Nanobody replacements against replication protein O

The target is replication protein O from Pseudomonadota.

Target sequence: MNTRAAVAPGITAELLLEVFDLPVSFHRCLVPITGGVTAALMLSQAIWTTQAIDRAANGWFSKSQDQWTDETGLSRWEQETARRALRSAGFLEERRVGMPAKLWFRVRPEAVWRALQAHTPADRR

Starting nanobody, numbered sequentially along the chain: QLQLVESGGGLVQAGGSMRLSCAASRNIRRMLVGWHRQAPGKQRELVAKIYSDYTNYADSVKGRFTISRDNTKNTVYLQMNSLKVEDTAVYYCAALSRSTKRAYWGQGTQVTVSS

Here is the predicted structure of the unmutated complex.
């Protein structure tokens, strides 16, 4: 292969991966219990955010619409749909607290765990 | 690959102040970044961490230390005020995200507080 890279180097997948920011990920196991990838992504991010908060907050964290977008890439509408699904499933609580009021979230890990166990296929051993 | 380089350590008198910097080779805006320290003969302990707008501090440093971030410089800072001899340690910067399998660590910077 005798390519003259100095003359006209092509854009390759390797170059793209070198210049991209870090990917945003989600846990695939959450997809079937949340109803879709967008809800699974939001729940994954909420669980991750719980690690960053003070234990005295009892799992509550505040996050604005812009912060959700910045951290997940979800649009306003995707966030609203995901939040509804996660509230309905009992995985993510919401509250308005403070002056001025901020929207606060708390993951319910026990509910997520129960849903995973109920959904997991029976052991085939 | 992400590289982290700590700087700003050195010798300081008790009651003094010092600012540590953790410079990253890539954008760390969406990562959980923490300062840890390890005093001689002791286990490494978390001192402060920052993720988005959230900060958290070990009880031993609350009110004296402040973690902050400048995303335009890919740098996280630890401002240490009212330093005590007990703060003497090697200070390490660590960063991780959900997409990484393990934390990236810097090599550390020595902070020595003399009485």
């Amino acid at each position: 292969m005798n390519t003259r890279a100095a003359v006209a180097p092509g854009i390759t997948a390797e170059l793209l991966l070198e210049v991209f920011d870090l990917p945003v990920s989600f846990h695939r196991c959450l997809v079937p219990i949340t109803g879709g990838v967008t809800a699974a992504l939001m729940l994954s991010q909420a669980i991750w955010t719980t690690q960053a908060i003070d234990r005295a907050a009892n799992g509550w964290f505040s996050k604005s619409q812009d912060q959700w977008t910045d951290e997940t890439g979800l649009s306003r509408w995707e966030q609203e749909t995901a939040r509804r699904a996660l509230r309905s499933a009992g995985f993510l609580e919401e509250r308005r607290v403070g002056m001025p009021a901020k929207l606060w979230f708390r993951v319910r890990p026990e509910a997520v765990w129960r849903a995973l166990q109920a959904h997991t296929p029976a052991d085939r051993r | 690959q992400l590289q982290l380089v700590e700087s700003g350590g050195g010798l300081v008198q008790a009651g003094g102040s010092m600012r540590l910097s953790c410079a990253a080779s890539r954008n760390i805006r969406r990562m959980l970044v923490g300062w840890h320290r390890q005093a001689p003969g002791k286990q490494r302990e978390l001192v402060a961490k920052i993720y988005s707008d959230y900060t958290n501090y070990a009880d031993s440093v609350k009110g004296r230390f402040t973690i902050s971030r400048d995303n335009t410089k890919n740098t996280v800072y630890l401002q240490m005020n009212s330093l005590k001899v007990e703060d003497t340690a090697v200070y390490y910067c660590a960063a991780l995200s959900r997409s990484t399998k393990r934390a990236y660590w810097g090599q550390g910077t020595q902070v020595t507080v003399s009485s």

Nothing here was measured in a laboratory: all structures and effects on binding are a model's predictions.

The first step, S99->A in the binder's CDR3, leaves predicted affinity about the same. Alanine loses serine's hydrogen bond to the backbone of target P23 but still rests against that proline, so the bond seems dispensable. The starting design remains the baseline.

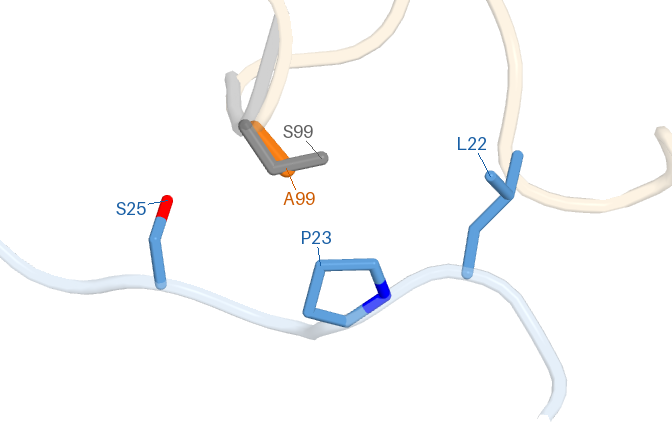
S99->A near target L22, P23 and S25, with the old side chain gray, the new one orange and target residues blue. These views use one predicted model apiece and draw its polar contacts as dashes; the description keeps to bonds found in a majority of the models.

S97->D, also in CDR3, underperforms in silico. Serine grazes target L22 and W48, and aspartate only L22. A charge may be poorly accommodated beside these nonpolar side chains.

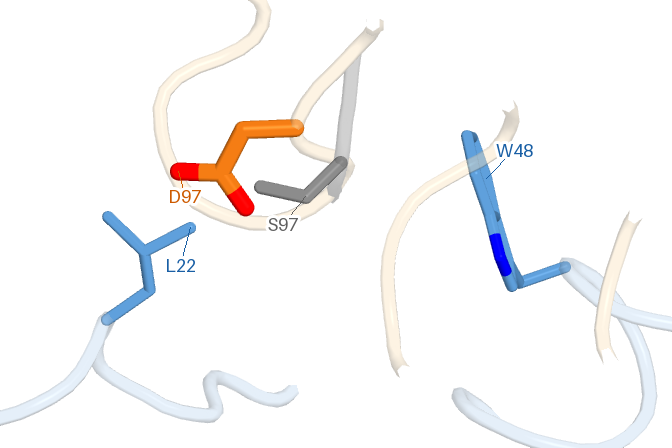
S97->D with target L22 and W48.

N56->Y in CDR2 makes little computed difference. Asparagine lies against target D54, whereas tyrosine finds no lasting partner, suggesting that this contact contributes little.

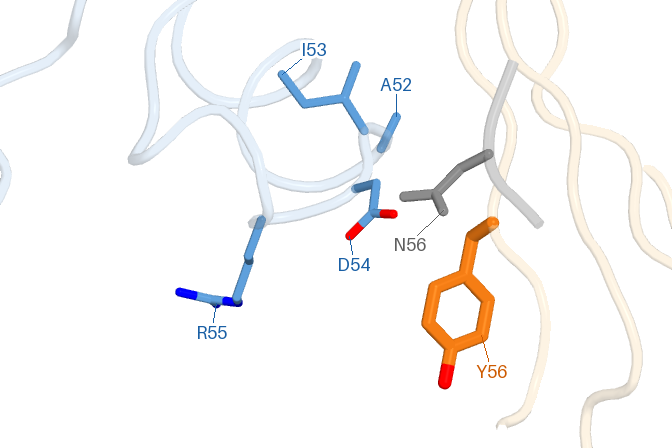
N56->Y beside target A52 through R55.

With D53->F in CDR2, the design is about as likely to bind, by the model. A hydrogen bond to target Q67 gives way to packing against the same residue, perhaps an even trade.

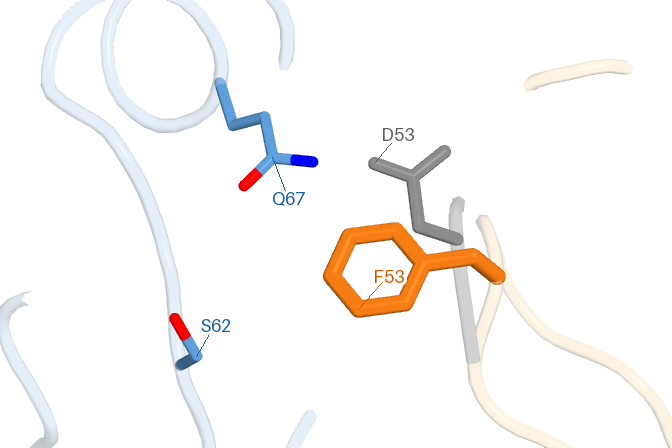
D53->F near target S62 and Q67.

Predicted affinity rises sharply with R98->Q in CDR3. Arginine hydrogen-bonds to target S25 and Q45 and lies against S44 and W48. Glutamine keeps the bond to the S25 backbone and the W48 contact, while binder L32 and K49 gain contacts with target A52, and binder Y51 bonds to target W48. The shorter, neutral side chain may let the neighboring loops settle closer. This design becomes the baseline.

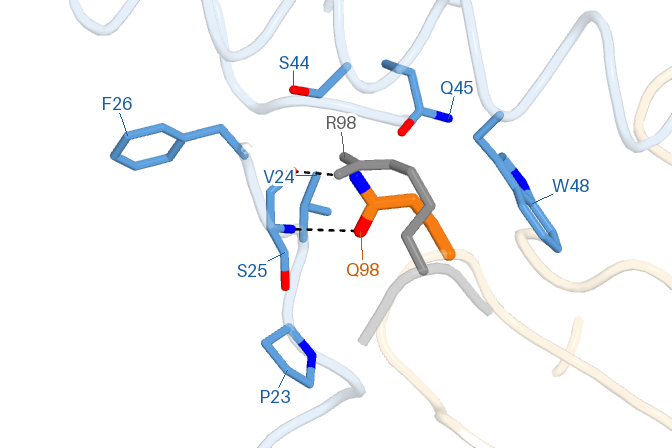
R98->Q among target S25, S44, Q45 and W48.

Repeating S99->A on this baseline has no appreciable predicted effect. Again the bond to the backbone of target P23 goes and the packing stays.

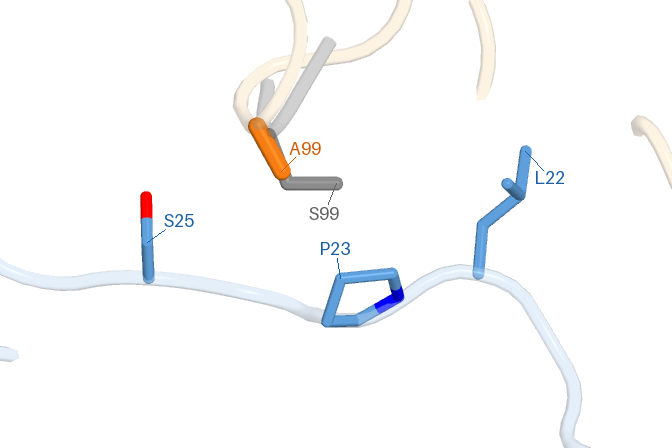
S99->A beside target L22, P23 and S25.

L96->Y in CDR3 is predicted to weaken binding. Leucine sits against target W48, which tyrosine hardly reaches. The larger, rigid ring probably fits this space less well.

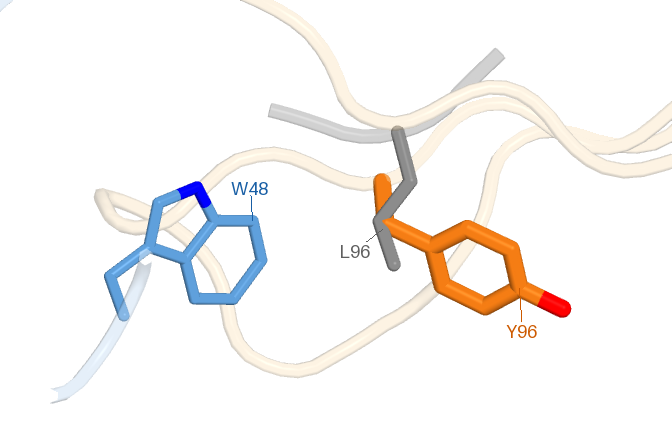
L96->Y with target W48.

K101->R in CDR3 performs on a par with the baseline in silico. Neither positively charged side chain holds a steady contact with the target.

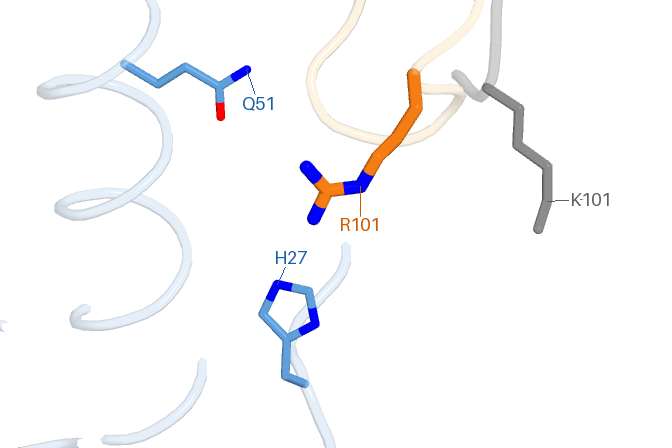
K101->R near target H27 and Q51.

The step L32->Y + S52->D + D53->E + S99->E makes binding far less likely, by the model. In the baseline, binder L32 meets target W48 and A52, binder S52 and D53 bond to target Q67, and binder S99 bonds to target P23. The variant has no reliable modelled placement, so contacts cannot explain the loss or assign it to one replacement.

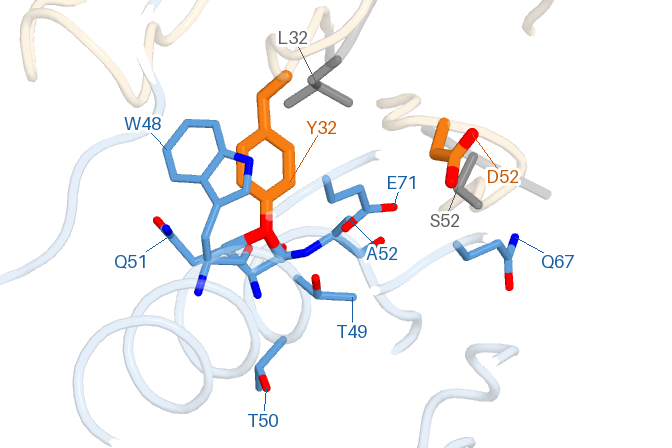
L32->Y + S52->D with target W48, A52, Q67 and E71.

Predicted affinity falls steeply with R29->Q + S52->Y + Y54->F + Q98->Y. The new tyrosines make contacts, Y52 with target Q67, D70 and E71, and Y98 around target H27 and W48. However, binder positions 29 and 30 both lose their salt bridges to target D70, and binder F54 lacks tyrosine's contacts with target F61 and the S62 backbone. These losses may outweigh the added packing, though no single cause is isolated.

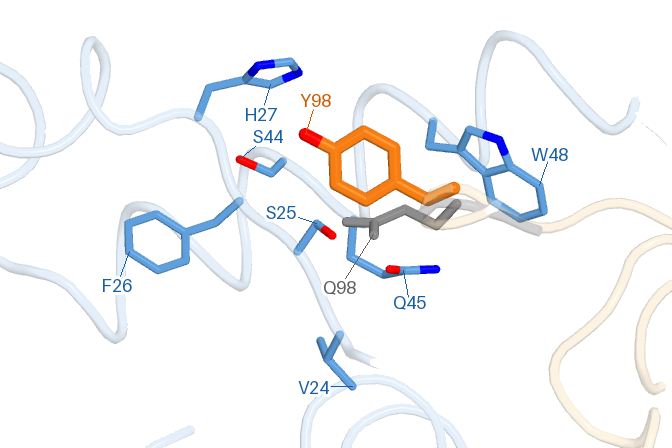
Q98->Y among target S25, F26, H27, S44 and W48.

Y54->G in CDR2 greatly underperforms in silico. Tyrosine lies against target I53 and F61 and bonds to the S62 backbone, while glycine merely brushes I53. Binder R30 and S52 also lose their bonds to target D70 and Q67, respectively, so the ring may brace this whole region.

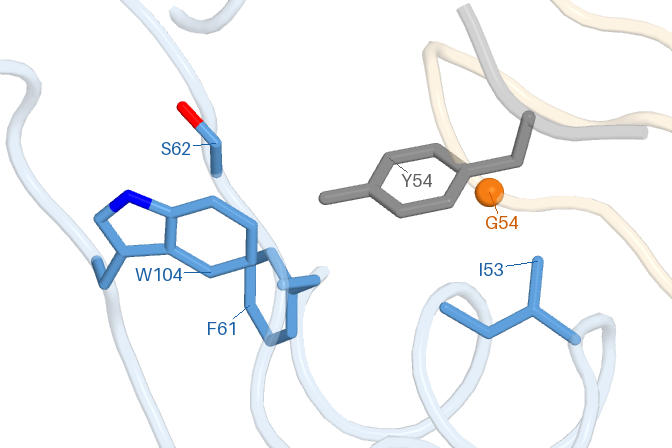
Y54->G with target I53, F61, S62 and W104.

Y51->N, in the same loop, is predicted to weaken binding severely. Tyrosine covers target W48, T49 and A52 and hydrogen-bonds to Q45, W48 and E71. Asparagine manages only the A52 contact and a bond to the W48 backbone, and binder R30 loses its salt bridge to target D70. A small polar group apparently cannot replace a ring on this helical surface.

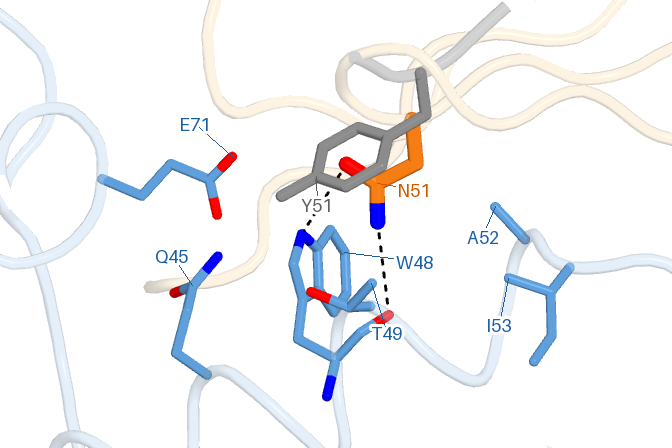
Y51->N beside target Q45, W48, T49, A52 and E71.

R30->Y + M31->D + N56->S + S99->A outperforms the baseline in silico. In CDR1, Y30 exchanges arginine's salt bridges with target D21 and D70 for a hydrogen bond to D70 and packing across D70 and E71. Binder D31 gives up methionine's contact with target L22, while binder S56 and A99 stay against target D54 and P23, respectively. The nanobody also shifts, bringing its R26 onto target L22 and its L32 onto target Q51. The new fit may explain the gain, but no replacement can take the credit alone. All four enter the baseline.

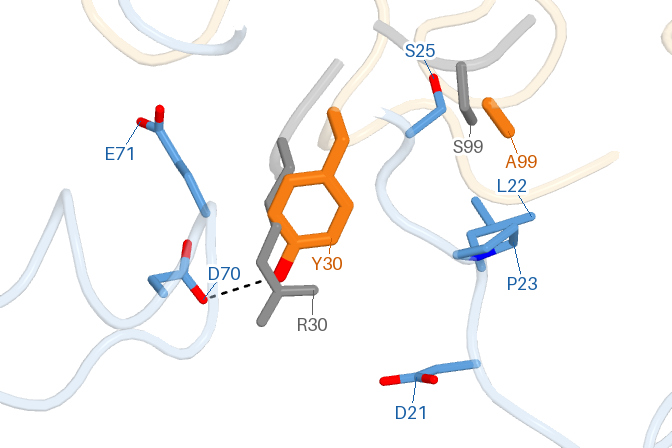
R30->Y + S99->A with target D21, P23, D70 and E71.

With K101->V, predicted affinity falls. In the current baseline, lysine bonds to target S25 and leans on W48. Valine does neither, and binder Q98 loses its contact with target V24 and a bond to the S25 backbone. A position that was idle earlier now seems to need a long side chain with a polar tip.

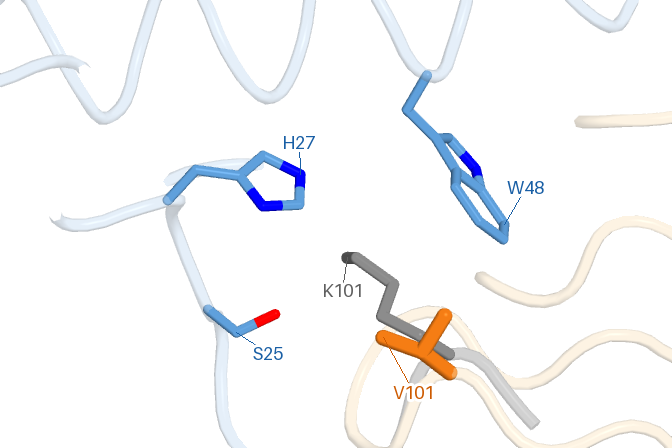
K101->V near target S25, H27 and W48.

R26->L in CDR1 leaves the design much less likely to bind, by the model. Arginine rests on target L22, but leucine makes no stable contact, and packing against target T49, Q51 and E71 thins elsewhere. Reach may matter more here than hydrophobicity.

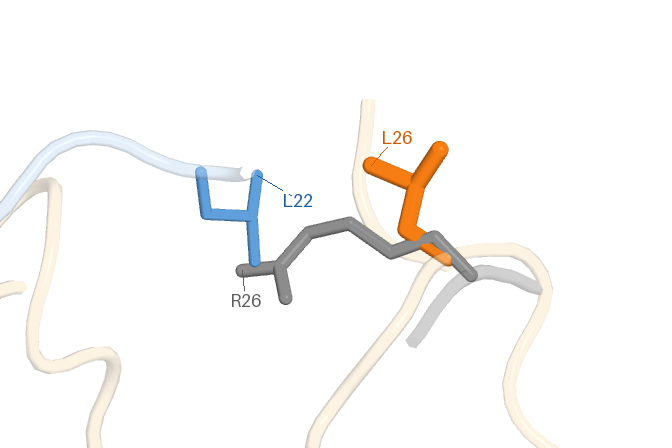
R26->L with target L22.

N27->W + R29->N + Y51->S + Y57->N underperforms by a wide margin in silico. Binder positions 27 and 57 only skim the target before and after. Binder N29 loses the salt bridge to target D70, binder Y30 also leaves D70, and binder S51 scarcely meets target W48 and A52. Losing the ring at 51 is a plausible contributor, given Y51->N, but the effects cannot be separated.

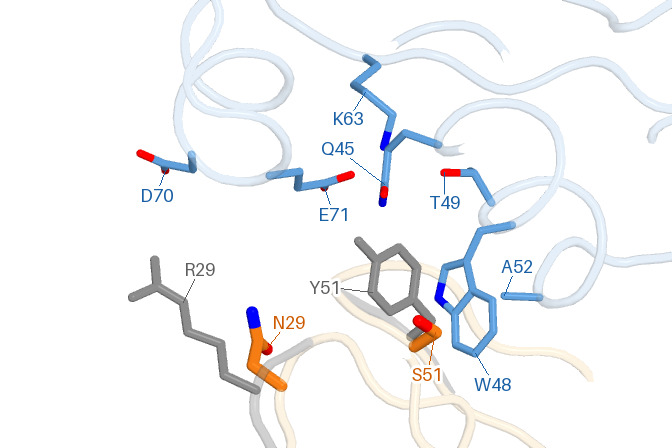
Y51->S + R29->N with target W48, A52, D70 and E71.

L32->M + L96->P + A99->S + K101->R is predicted to weaken binding greatly. Binder M32 and P96 still touch target W48, but M32 misses target Q51. Binder S99 only grazes target P23 and S25, and R101 loses lysine's contacts. The salt bridge from binder R29 to target D70 also goes. Proline might distort CDR3, although this step does not test it alone.

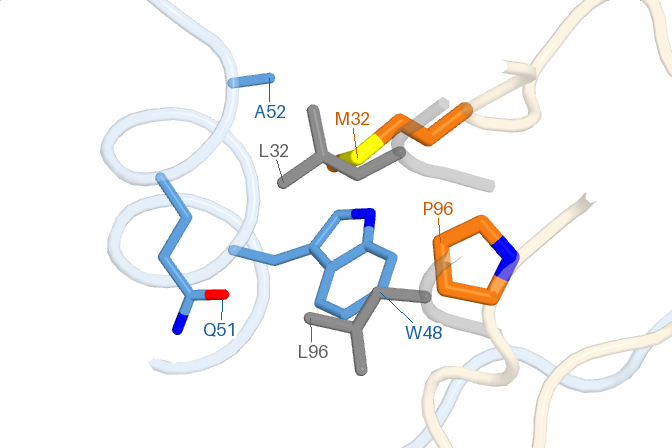
L32->M + L96->P beside target W48, Q51 and A52.

S97->T makes binding less likely, by the model. Both residues just brush target W48, yet binder Q98 loses its contact with target V24, and binder K101 its bond to target S25. Together with S97->D, this suggests that the loop has little room for anything larger than serine.

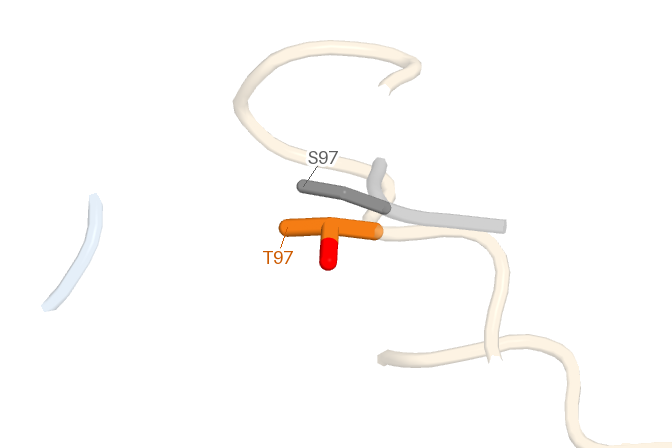
S97->T, with no target residue close enough to be drawn.

Predicted affinity rises with Y51->F. Phenylalanine gives up the hydrogen bonds to target Q45 and E71 but keeps the packing against W48, T49, A52 and E71, and the backbone of binder Y30 gains a bond to target W48. Read alongside the asparagine and serine variants, this suggests that the ring is what counts. The hydroxyl's bonds may not repay the cost of removing it from water. The replacement is kept.

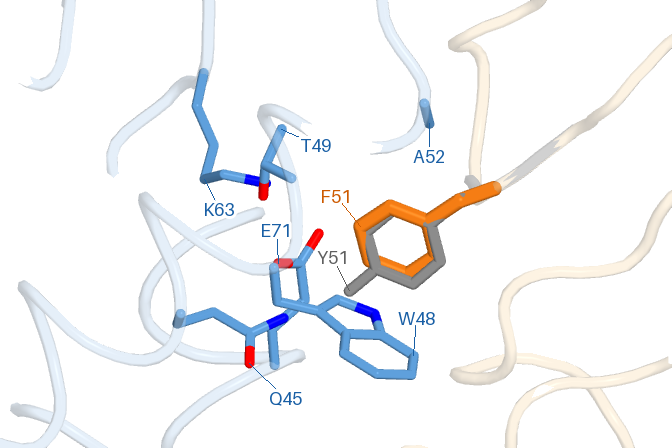
Y51->F among target Q45, W48, T49, A52 and E71.

The best design overall carries R30->Y + M31->D + Y51->F + N56->S + R98->Q + S99->A. It far outperforms the start in silico, and its interface is predicted with confidence.

Final sequence: QLQLVESGGGLVQAGGSMRLSCAASRNIRYDLVGWHRQAPGKQRELVAKIFSDYTSYADSVKGRFTISRDNTKNTVYLQMNSLKVEDTAVYYCAALSQATKRAYWGQGTQVTVSS

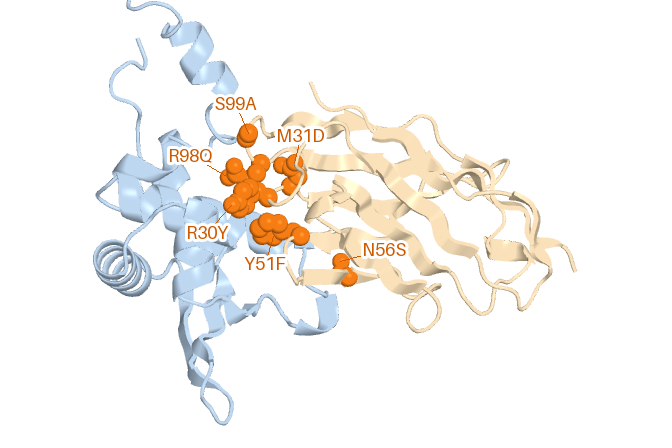
The final complex, with the target pale blue, the binder pale orange and side chains that differ from the start as orange spheres.

The predictions favor a binder that covers the target helix around W48, T49 and A52 with well-fitted nonpolar side chains: phenylalanine at binder position 51 and leucines at 32 and 96. Beside them, binder Y54 supplies a ring for target I53 and F61 and a hydrogen bond to the S62 backbone. In CDR3, the model prefers glutamine to arginine at 98 and lysine to valine at 101, with both preferred residues reaching target S25 and W48. In CDR1, it favors the long R26 against target L22, and the best design meets target D70 with R29 and Y30, although neither position was varied alone.

Binder positions 53, 56 and 99 tolerate the single replacements tried. The predictions argue against removing the ring at 51 or 54, enlarging 96 or 97, and shortening 26 or 101. Losing the salt bridges to target D70 altogether is also a warning sign, since it repeatedly accompanies large falls in predicted affinity.